# Editing a nanobody against a Lactococcus Spx-like protein

The target is an Spx-like protein from Lactococcus: MKMIKIYQKSSSNQSAECVTSWFKKRNIPYVVISKTSLCKEDIVRVLELSNKGFEEIIVSESKAPKLYSELRSSCDMDQISTEQMIQFILKNQQLLRSPITFDDRRLLIGYNNEDIRTFIPWRLR

The starting binder is a nanobody of 122 residues: QVQLQESGGGLVQPGGSLRLSCAASGFTFSDYDMSWVRQAPGEGREWVSLISGPDGYAYYARSVKGRFTIARDNVKNTLYLLMDSLKSDDTAVYYCARGFFFRSGPGLTNHWGQGTQVTVSS

The predicted pose of the binder on its target:
Amino acid sequence: MKMIKIYQKSSSNQSAECVTSWFKKRNIPYVVISKTSLCKEDIVRVLELSNKGFEEIIVSESKAPKLYSELRSSCDMDQISTEQMIQFILKNQQLLRSPITFDDRRLLIGYNNEDIRTFIPWRLR
Amino acid sequence: QVQLQESGGGLVQPGGSLRLSCAASGFTFSDYDMSWVRQAPGEGREWVSLISGPDGYAYYARSVKGRFTIARDNVKNTLYLLMDSLKSDDTAVYYCARGFFFRSGPGLTNHWGQGTQVTVSS
């Protein structure tokens, strides 16, 4: 079983605190991924765990209108590659939703007290 | 101008296998990421797999990883999806698409084909 990872842009984010508190209370181990430690491999894992790809993991345009404008002006959205999109996200992490909790099987974006229960190890259920 | 033609769908029993093909024309195939997307009856389109143009690196949705294999032949301008261990939940119309997929309804991208039906039933 691989370690649970929690990506967070800021440790003071309310949803990120809810996620970390939930795991801490239950003695479920995790590691935090900060903006400086996020790598391509993390984004690839999150994409593969998603059902909708990038649409699921990036914020809506209303939350980052300048970044969406920059993306459209610097890239042909018709020709943009997966690698180009990953690199854009790594340079502009305001575009990425937070927190993102994942391991080798499961993904949770934001905080949801029902969905987070899927991270309880089988032997603690 | 850009044309994508899917083929290879059909009726198959659970646990069976199929190979989908997509013939591409009207663009430099090797320069583009290519995707498979599927749509089950009454549902939105769901991305399935993507393969990178330059380095051939493959990405898979969690629901198909380990069962499906995406491949491309840049000489023949053809994209493939090898589907093993098929389940009833895999029943859908499968579309070949150029680039990565943002699912947000009809017409978001004009670069996919007509689709090929895959039906998994006992």

The site combines helices and loops, mainly around target residues 44–58 and 78–85. The nanobody reaches it with its three binding loops, CDR1, CDR2 and CDR3, and with its framework, where Lys65 forms a salt bridge to target Glu48. Numbering runs sequentially along each chain rather than following an antibody scheme. All structures here are computed, so every effect on binding is a prediction, not a measurement.

## 1. His111→Arg

Is His111→Arg a predicted upgrade over the starting design? No, it's a sideways move. This CDR3 histidine only grazes target Asp78. Arginine could in principle pair with that acid, but it makes no lasting contact, and the start remains the running best.

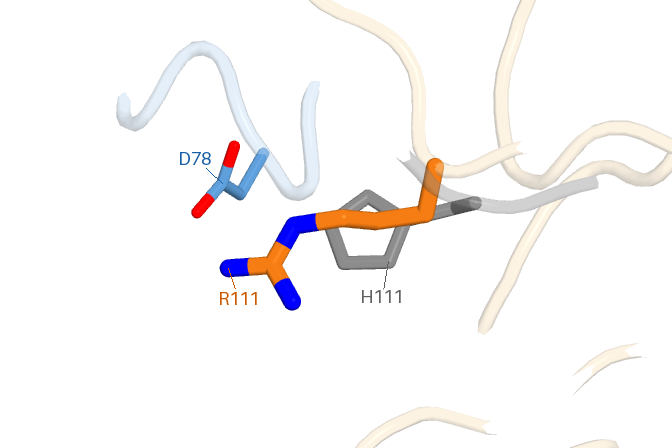
His111→Arg is shown with the old side chain in gray, the new one in orange and target Asp78 in blue. Each close-up shows one of several predicted models, with close polar atoms joined by dashes; the description keeps to bonds found in a majority of the models.

## 2. Phe102→Tyr

Does predicted binding rise after Phe102→Tyr? No, it stays flat. The CDR3 phenylalanine rests against target Phe54 and Ile58, whereas the more polar tyrosine lies against target Glu55. Binder Tyr32 also picks up target Asp78. The gains and losses appear to cancel, and phenylalanine stays.

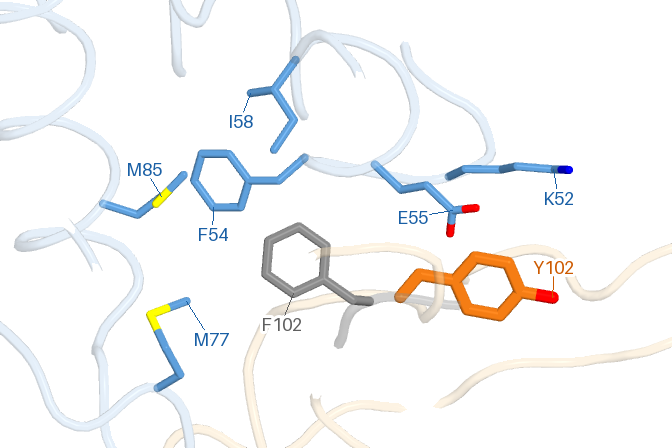
Phe102→Tyr is shown with target residues including Phe54, Glu55 and Ile58.

## 3. Asp33→Leu

What should we expect Asp33→Leu to do to binding? Probably weaken it a great deal. In CDR1, Asp33 sits against target Ser81 and hydrogen-bonds to both the backbone and side chain of target Thr82. Leucine's side chain can make neither bond, which may be why the variant has no reliable bound position.

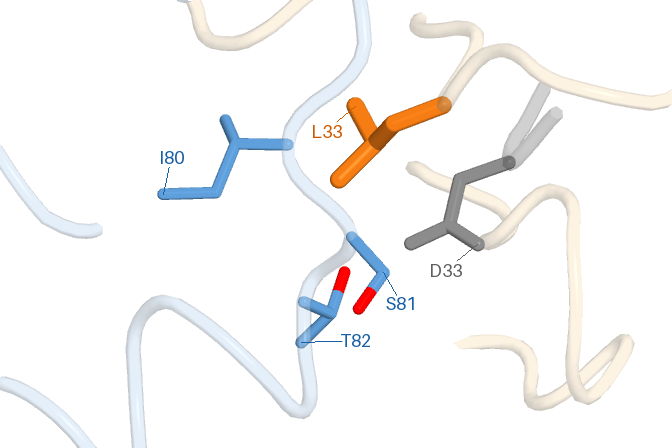
Asp33→Leu appears beside target Ile80, Ser81 and Thr82.

## 4. Phe101→Gln

What does Phe101→Gln do to the modeled strength of the complex? It weakens it. With polar glutamine at this CDR3 position, the binder cannot be placed with confidence. The original ring only brushes target Lys52, so direct contacts don't explain the loss.

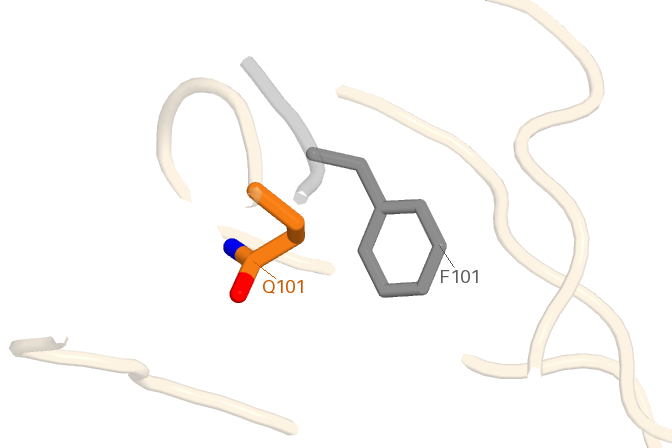
Phe101→Gln is shown with no target residue near enough to draw.

## 5. Tyr59→Ser

Would Tyr59→Ser tighten or loosen the predicted grip? Loosen it sharply. This CDR2 ring lies against Val44 and Thr82, both in target helices. Serine is probably too small to span that surface, and the binding arrangement becomes uncertain.

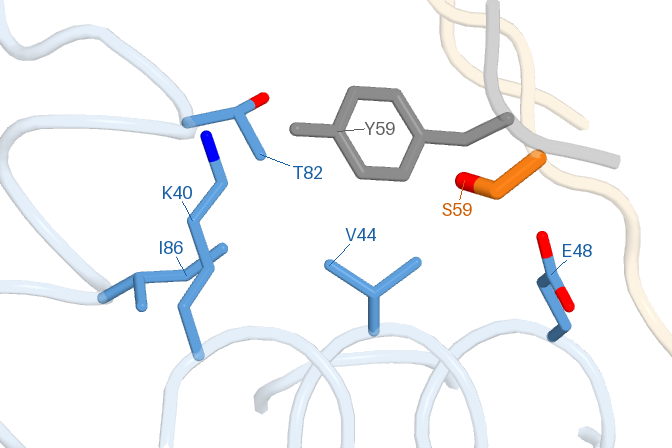
Tyr59→Ser appears with target residues including Val44, Glu48 and Thr82.

## 6. Tyr57→Asp

Is Tyr57→Asp an upgrade over the running best? No, predicted binding is about level. In CDR2, a glancing contact with target Val44 gives way to an equally faint one with target Lys40. Binder Tyr32 and Lys65 add packing against target Asp78 and Glu48, respectively, without a net benefit. Position 57 looks peripheral, and tyrosine stays.

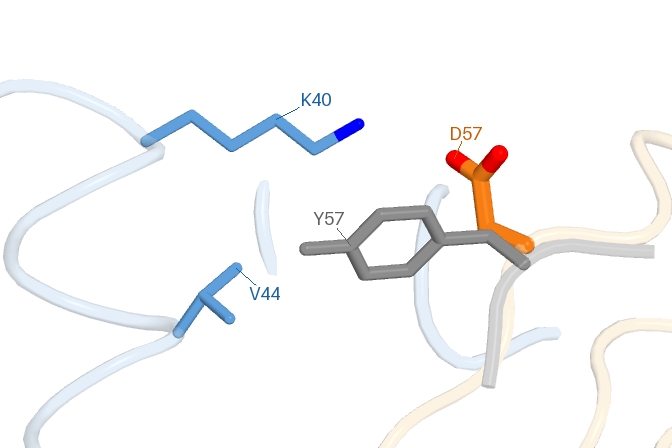
Tyr57→Asp is shown with target Lys40 and Val44.

## 7. Tyr32→Lys

Does computed binding rise after Tyr32→Lys? No, it holds steady, and the edit is not kept. Lysine preserves this CDR1 position's packing against target Gln79 but loses the hydrogen bond to it. The binder shifts, and its Arg103 meets target Glu55, perhaps making up the difference.

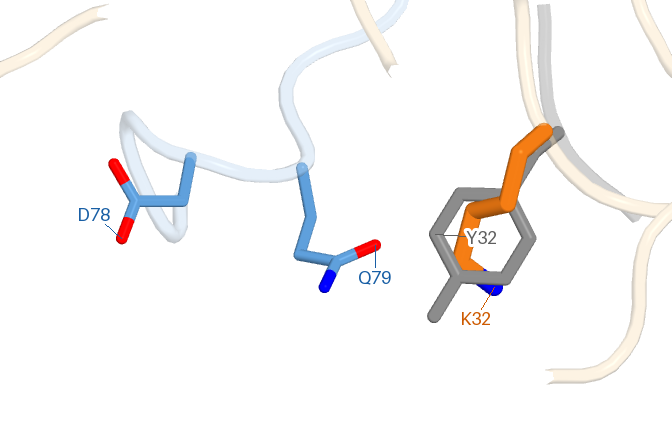
Tyr32→Lys appears beside target Asp78 and Gln79.

## 8. Leu50→Arg

What is Leu50→Arg expected to do to binding? Probably weaken it severely. Leu50 in CDR2 only just reaches target Thr82, yet arginine leaves no convincing bound arrangement. A long, charged side chain may be hard to accommodate here.

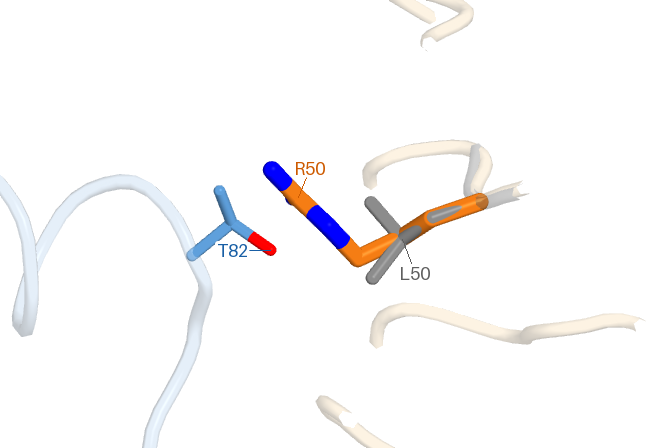
Leu50→Arg is overlaid on the earlier design's pose, beside target Thr82.

## 9. Leu50→Ser

What does Leu50→Ser do to the predicted strength of the complex? It weakens it greatly. Leucine's light touch on target Thr82 again gives way to an uncertain placement. Since a small polar residue also fares badly, hydrophobic bulk here may support the binder's own interface surface.

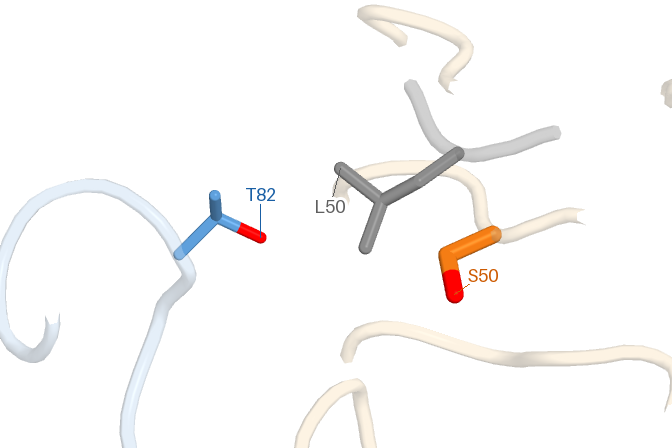
Leu50→Ser is shown with target Thr82.

## 10. Asp55→Thr

Would Asp55→Thr tighten or loosen the modeled grip? Tighten it substantially. Asp55 in CDR2 has no stable partner, whereas threonine rests against target Glu83 and hydrogen-bonds to it. Binder Ser52 gains a hydrogen bond to the same glutamate. Swapping a negative charge for a hydroxyl plausibly lets the loop approach an acid it previously repelled.

Elsewhere, binder Tyr32 trades its hydrogen bond to target Gln79 for packing against target Asp78, and binder Asp33 ends up near the like charge of target Glu83. This variant becomes the running best.

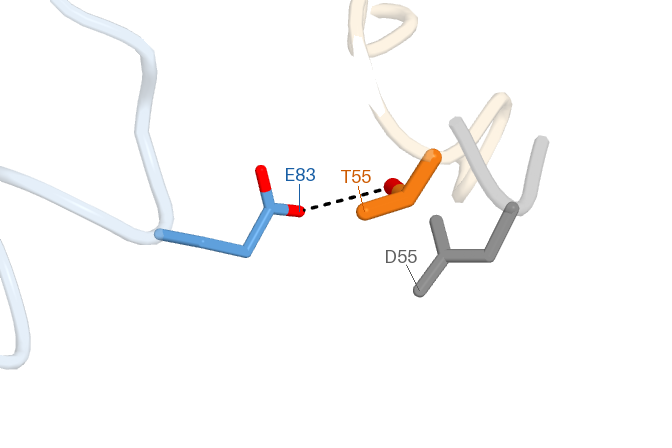
Asp55→Thr appears beside target Glu83.

## 11. Phe101→Tyr

Is Phe101→Tyr an upgrade over the running best? No, it's a predicted downgrade. Phe101 now lies against target Lys52, but tyrosine merely skims target Lys52, Phe54 and Glu55. Binder Arg62 also loses its packing and hydrogen bond with target Arg105. Together with the glutamine variant, this suggests that position 101 tolerates added polarity poorly.

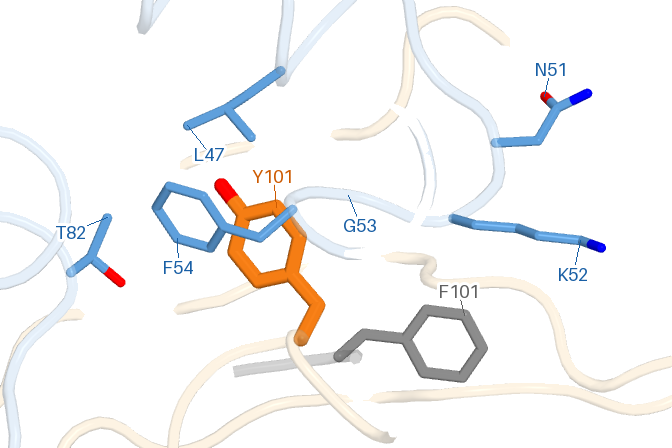
Phe101→Tyr is shown with target residues including Lys52, Gly53 and Phe54.

## 12. Tyr32→Gln

Does predicted binding rise after Tyr32→Gln? No, it falls steeply. The ring now covers target Asp78 and Gln79. Glutamine touches and hydrogen-bonds to Gln79 but gives up Asp78, while binder Arg62 loses its bond to the backbone of target Arg105. The new hydrogen bond apparently cannot repay those losses.

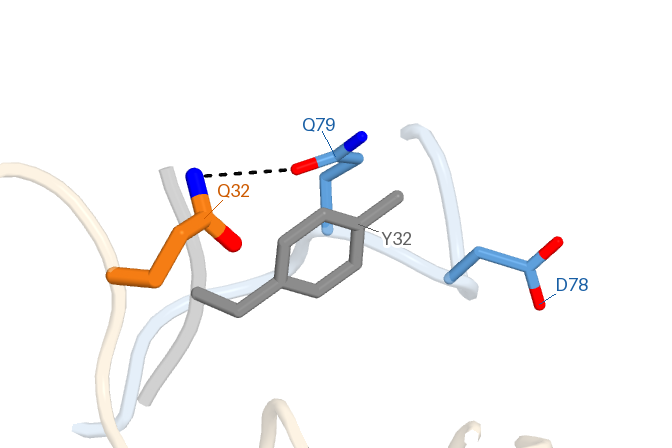
Tyr32→Gln appears with target Asp78 and Gln79.

## 13. Tyr32→Ile

What should we expect Tyr32→Ile to do to binding? Probably weaken it. Isoleucine also keeps target Gln79 and loses target Asp78, so the ring's reach seems to matter more than hydrophobicity alone. Lysine is tolerated here, but in a design without Thr55 and with a shifted pose.

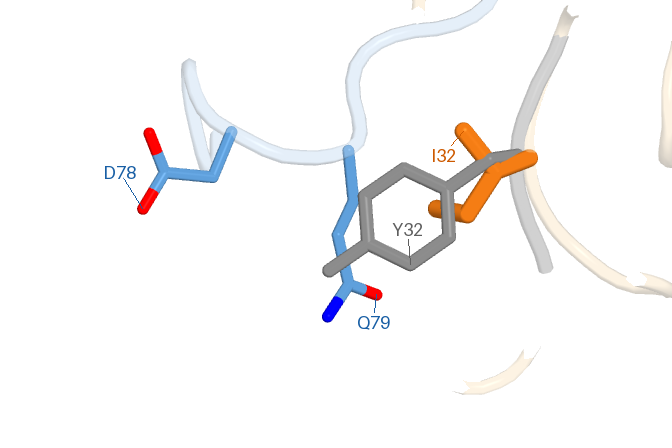
Tyr32→Ile is shown beside target Asp78 and Gln79.

## 14. Phe100→Ile

What does Phe100→Ile do to the computed strength of the complex? It strengthens it. The CDR3 phenylalanine contacts target Phe54 and Ile80, and isoleucine keeps both while adding target Thr82 and Met85. Its compact, branched shape probably fits this largely hydrophobic patch better than a flat ring does.

Binder Arg62 loses its bond to the target Arg105 backbone, and binder Pro106 loses touch with target Leu71. Even so, Ile100 joins Thr55 in the running best.

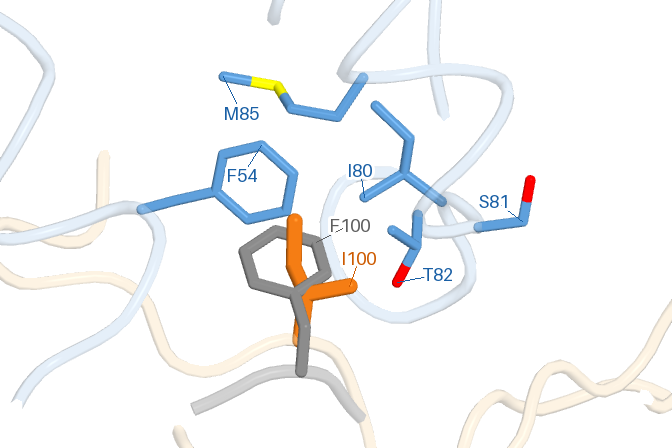
Phe100→Ile appears among target Phe54, Ile80, Ser81, Thr82 and Met85.

## 15. Pro106→Ser

Would Pro106→Ser tighten or loosen the predicted grip? Loosen it. Proline in CDR3 leans on target Tyr68, while serine only grazes target Glu61 and Arg72. Binder His111 gains a hydrogen bond to target Asp78, but the backbone of binder Tyr60 loses one to target Glu48. Proline may supply both packing and useful loop stiffness.

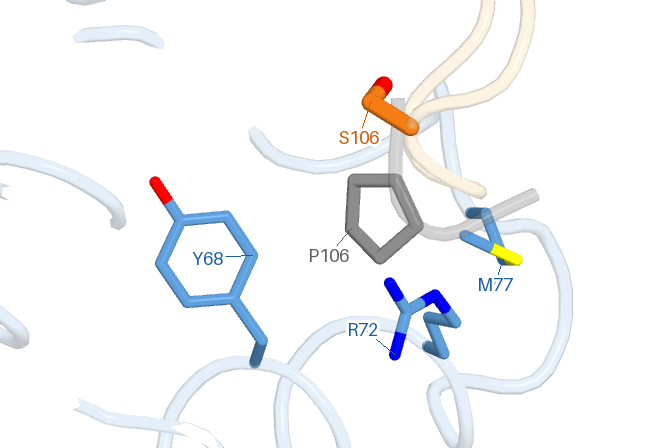
Pro106→Ser is shown with target Tyr68, Arg72 and Met77.

## 16. Asp33→Asn

Is Asp33→Asn an upgrade over the running best? No, it's a large predicted downgrade. Asparagine removes the like charge near target Glu83, but the binder no longer docks convincingly. As leucine also fares badly, the hydrogen bonds to target Thr82 probably depend on aspartate's carboxylate, where both oxygens are acceptors.

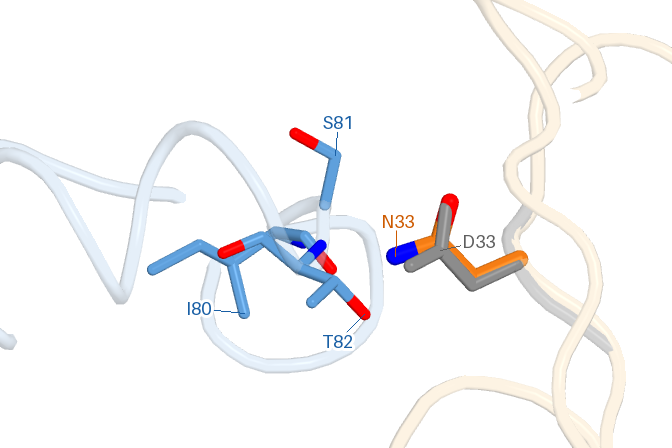
Asp33→Asn is overlaid on the earlier design's pose, with target Ile80, Ser81 and Thr82.

## 17. Tyr59→Met

Does modeled binding rise after Tyr59→Met? No, it drops sharply. Tyrosine contacts target Val44 and Thr82 and now hydrogen-bonds to target Glu83. Methionine lies against target Leu47 and Glu48 instead.

Binder Trp47, Tyr57 and Arg62 gain contacts, but Trp47 loses its backbone bond to target Asn51, and binder Ser52 and Pro54 let go of target Glu83 and Ser81, respectively. Like serine, methionine seems unable to replace a ring that bridges the two parts of the site.

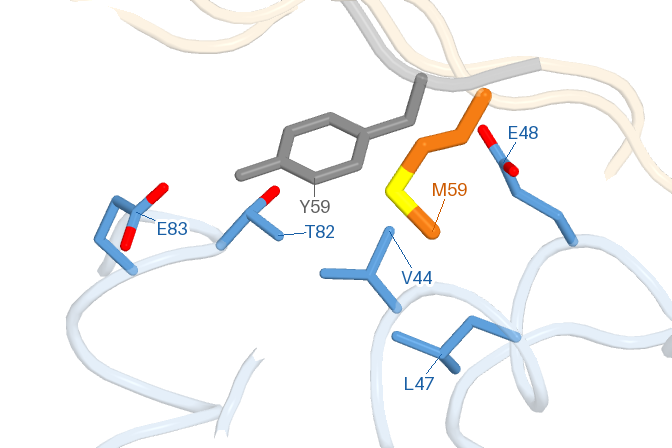
Tyr59→Met appears with target Val44, Leu47, Glu48, Thr82 and Glu83.

## 18. Leu50→Ile

What is Leu50→Ile expected to do to binding? Probably strengthen it. Both side chains only brush target Thr82, so the benefit looks indirect. The binder's framework Trp47 gains packing against target Leu47, plus hydrogen bonds to that residue's backbone and to target Ser50.

Binder Tyr60 loses its backbone bond to target Glu48, and binder Ile100 loses target Thr82. Unlike arginine or serine, isoleucine preserves leucine's size and hydrophobicity, and its different branching may help Trp47 settle. The edit is kept.

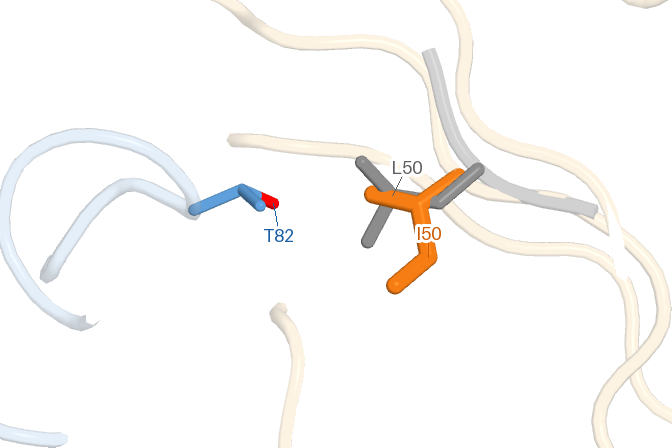
Leu50→Ile is shown beside target Thr82.

## What this target wants from a binder

The best design overall carries Leu50→Ile, Asp55→Thr and Phe100→Ile, and is predicted to bind far better than the start: QVQLQESGGGLVQPGGSLRLSCAASGFTFSDYDMSWVRQAPGEGREWVSIISGPTGYAYYARSVKGRFTIARDNVKNTLYLLMDSLKSDDTAVYYCARGIFFRSGPGLTNHWGQGTQVTVSS

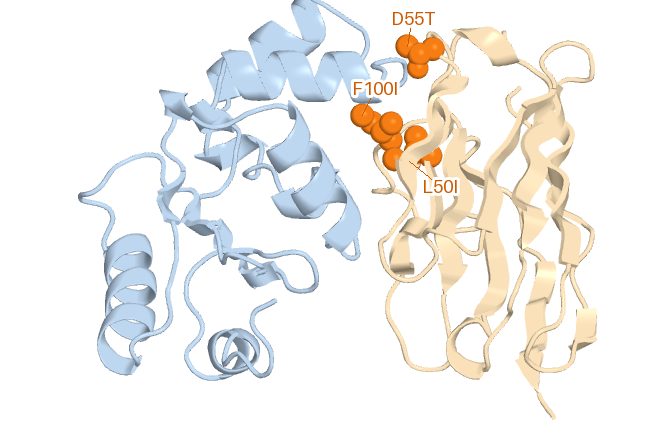
The whole complex is shown with the target in pale blue, the binder in pale orange and the side chains that differ from the start as orange spheres.

The predictions favor precise polar partners for target Thr82 and Glu83. Binder Asp33 serves the threonine, while the hydroxyls of binder Ser52, Thr55 and Tyr59 serve the glutamate. They also favor tyrosine's broad ring at binder position 59 and, once Thr55 is present, at position 32.

For the hydrophobic patch around target Phe54 and Met85, the preferred CDR3 pair is branched Ile100 and aromatic Phe101, with proline retained at 106. The framework contributes through Trp47, Arg62 and Lys65, and a medium-sized hydrophobic residue at binder position 50, isoleucine being the best tried, appears to support Trp47.

On the binder, the predictions argue against replacing Asp33, even with asparagine, against aspartate at 55, and against added polarity at 50 or 101. The edits tried at 57, 102 and 111 make little predicted difference.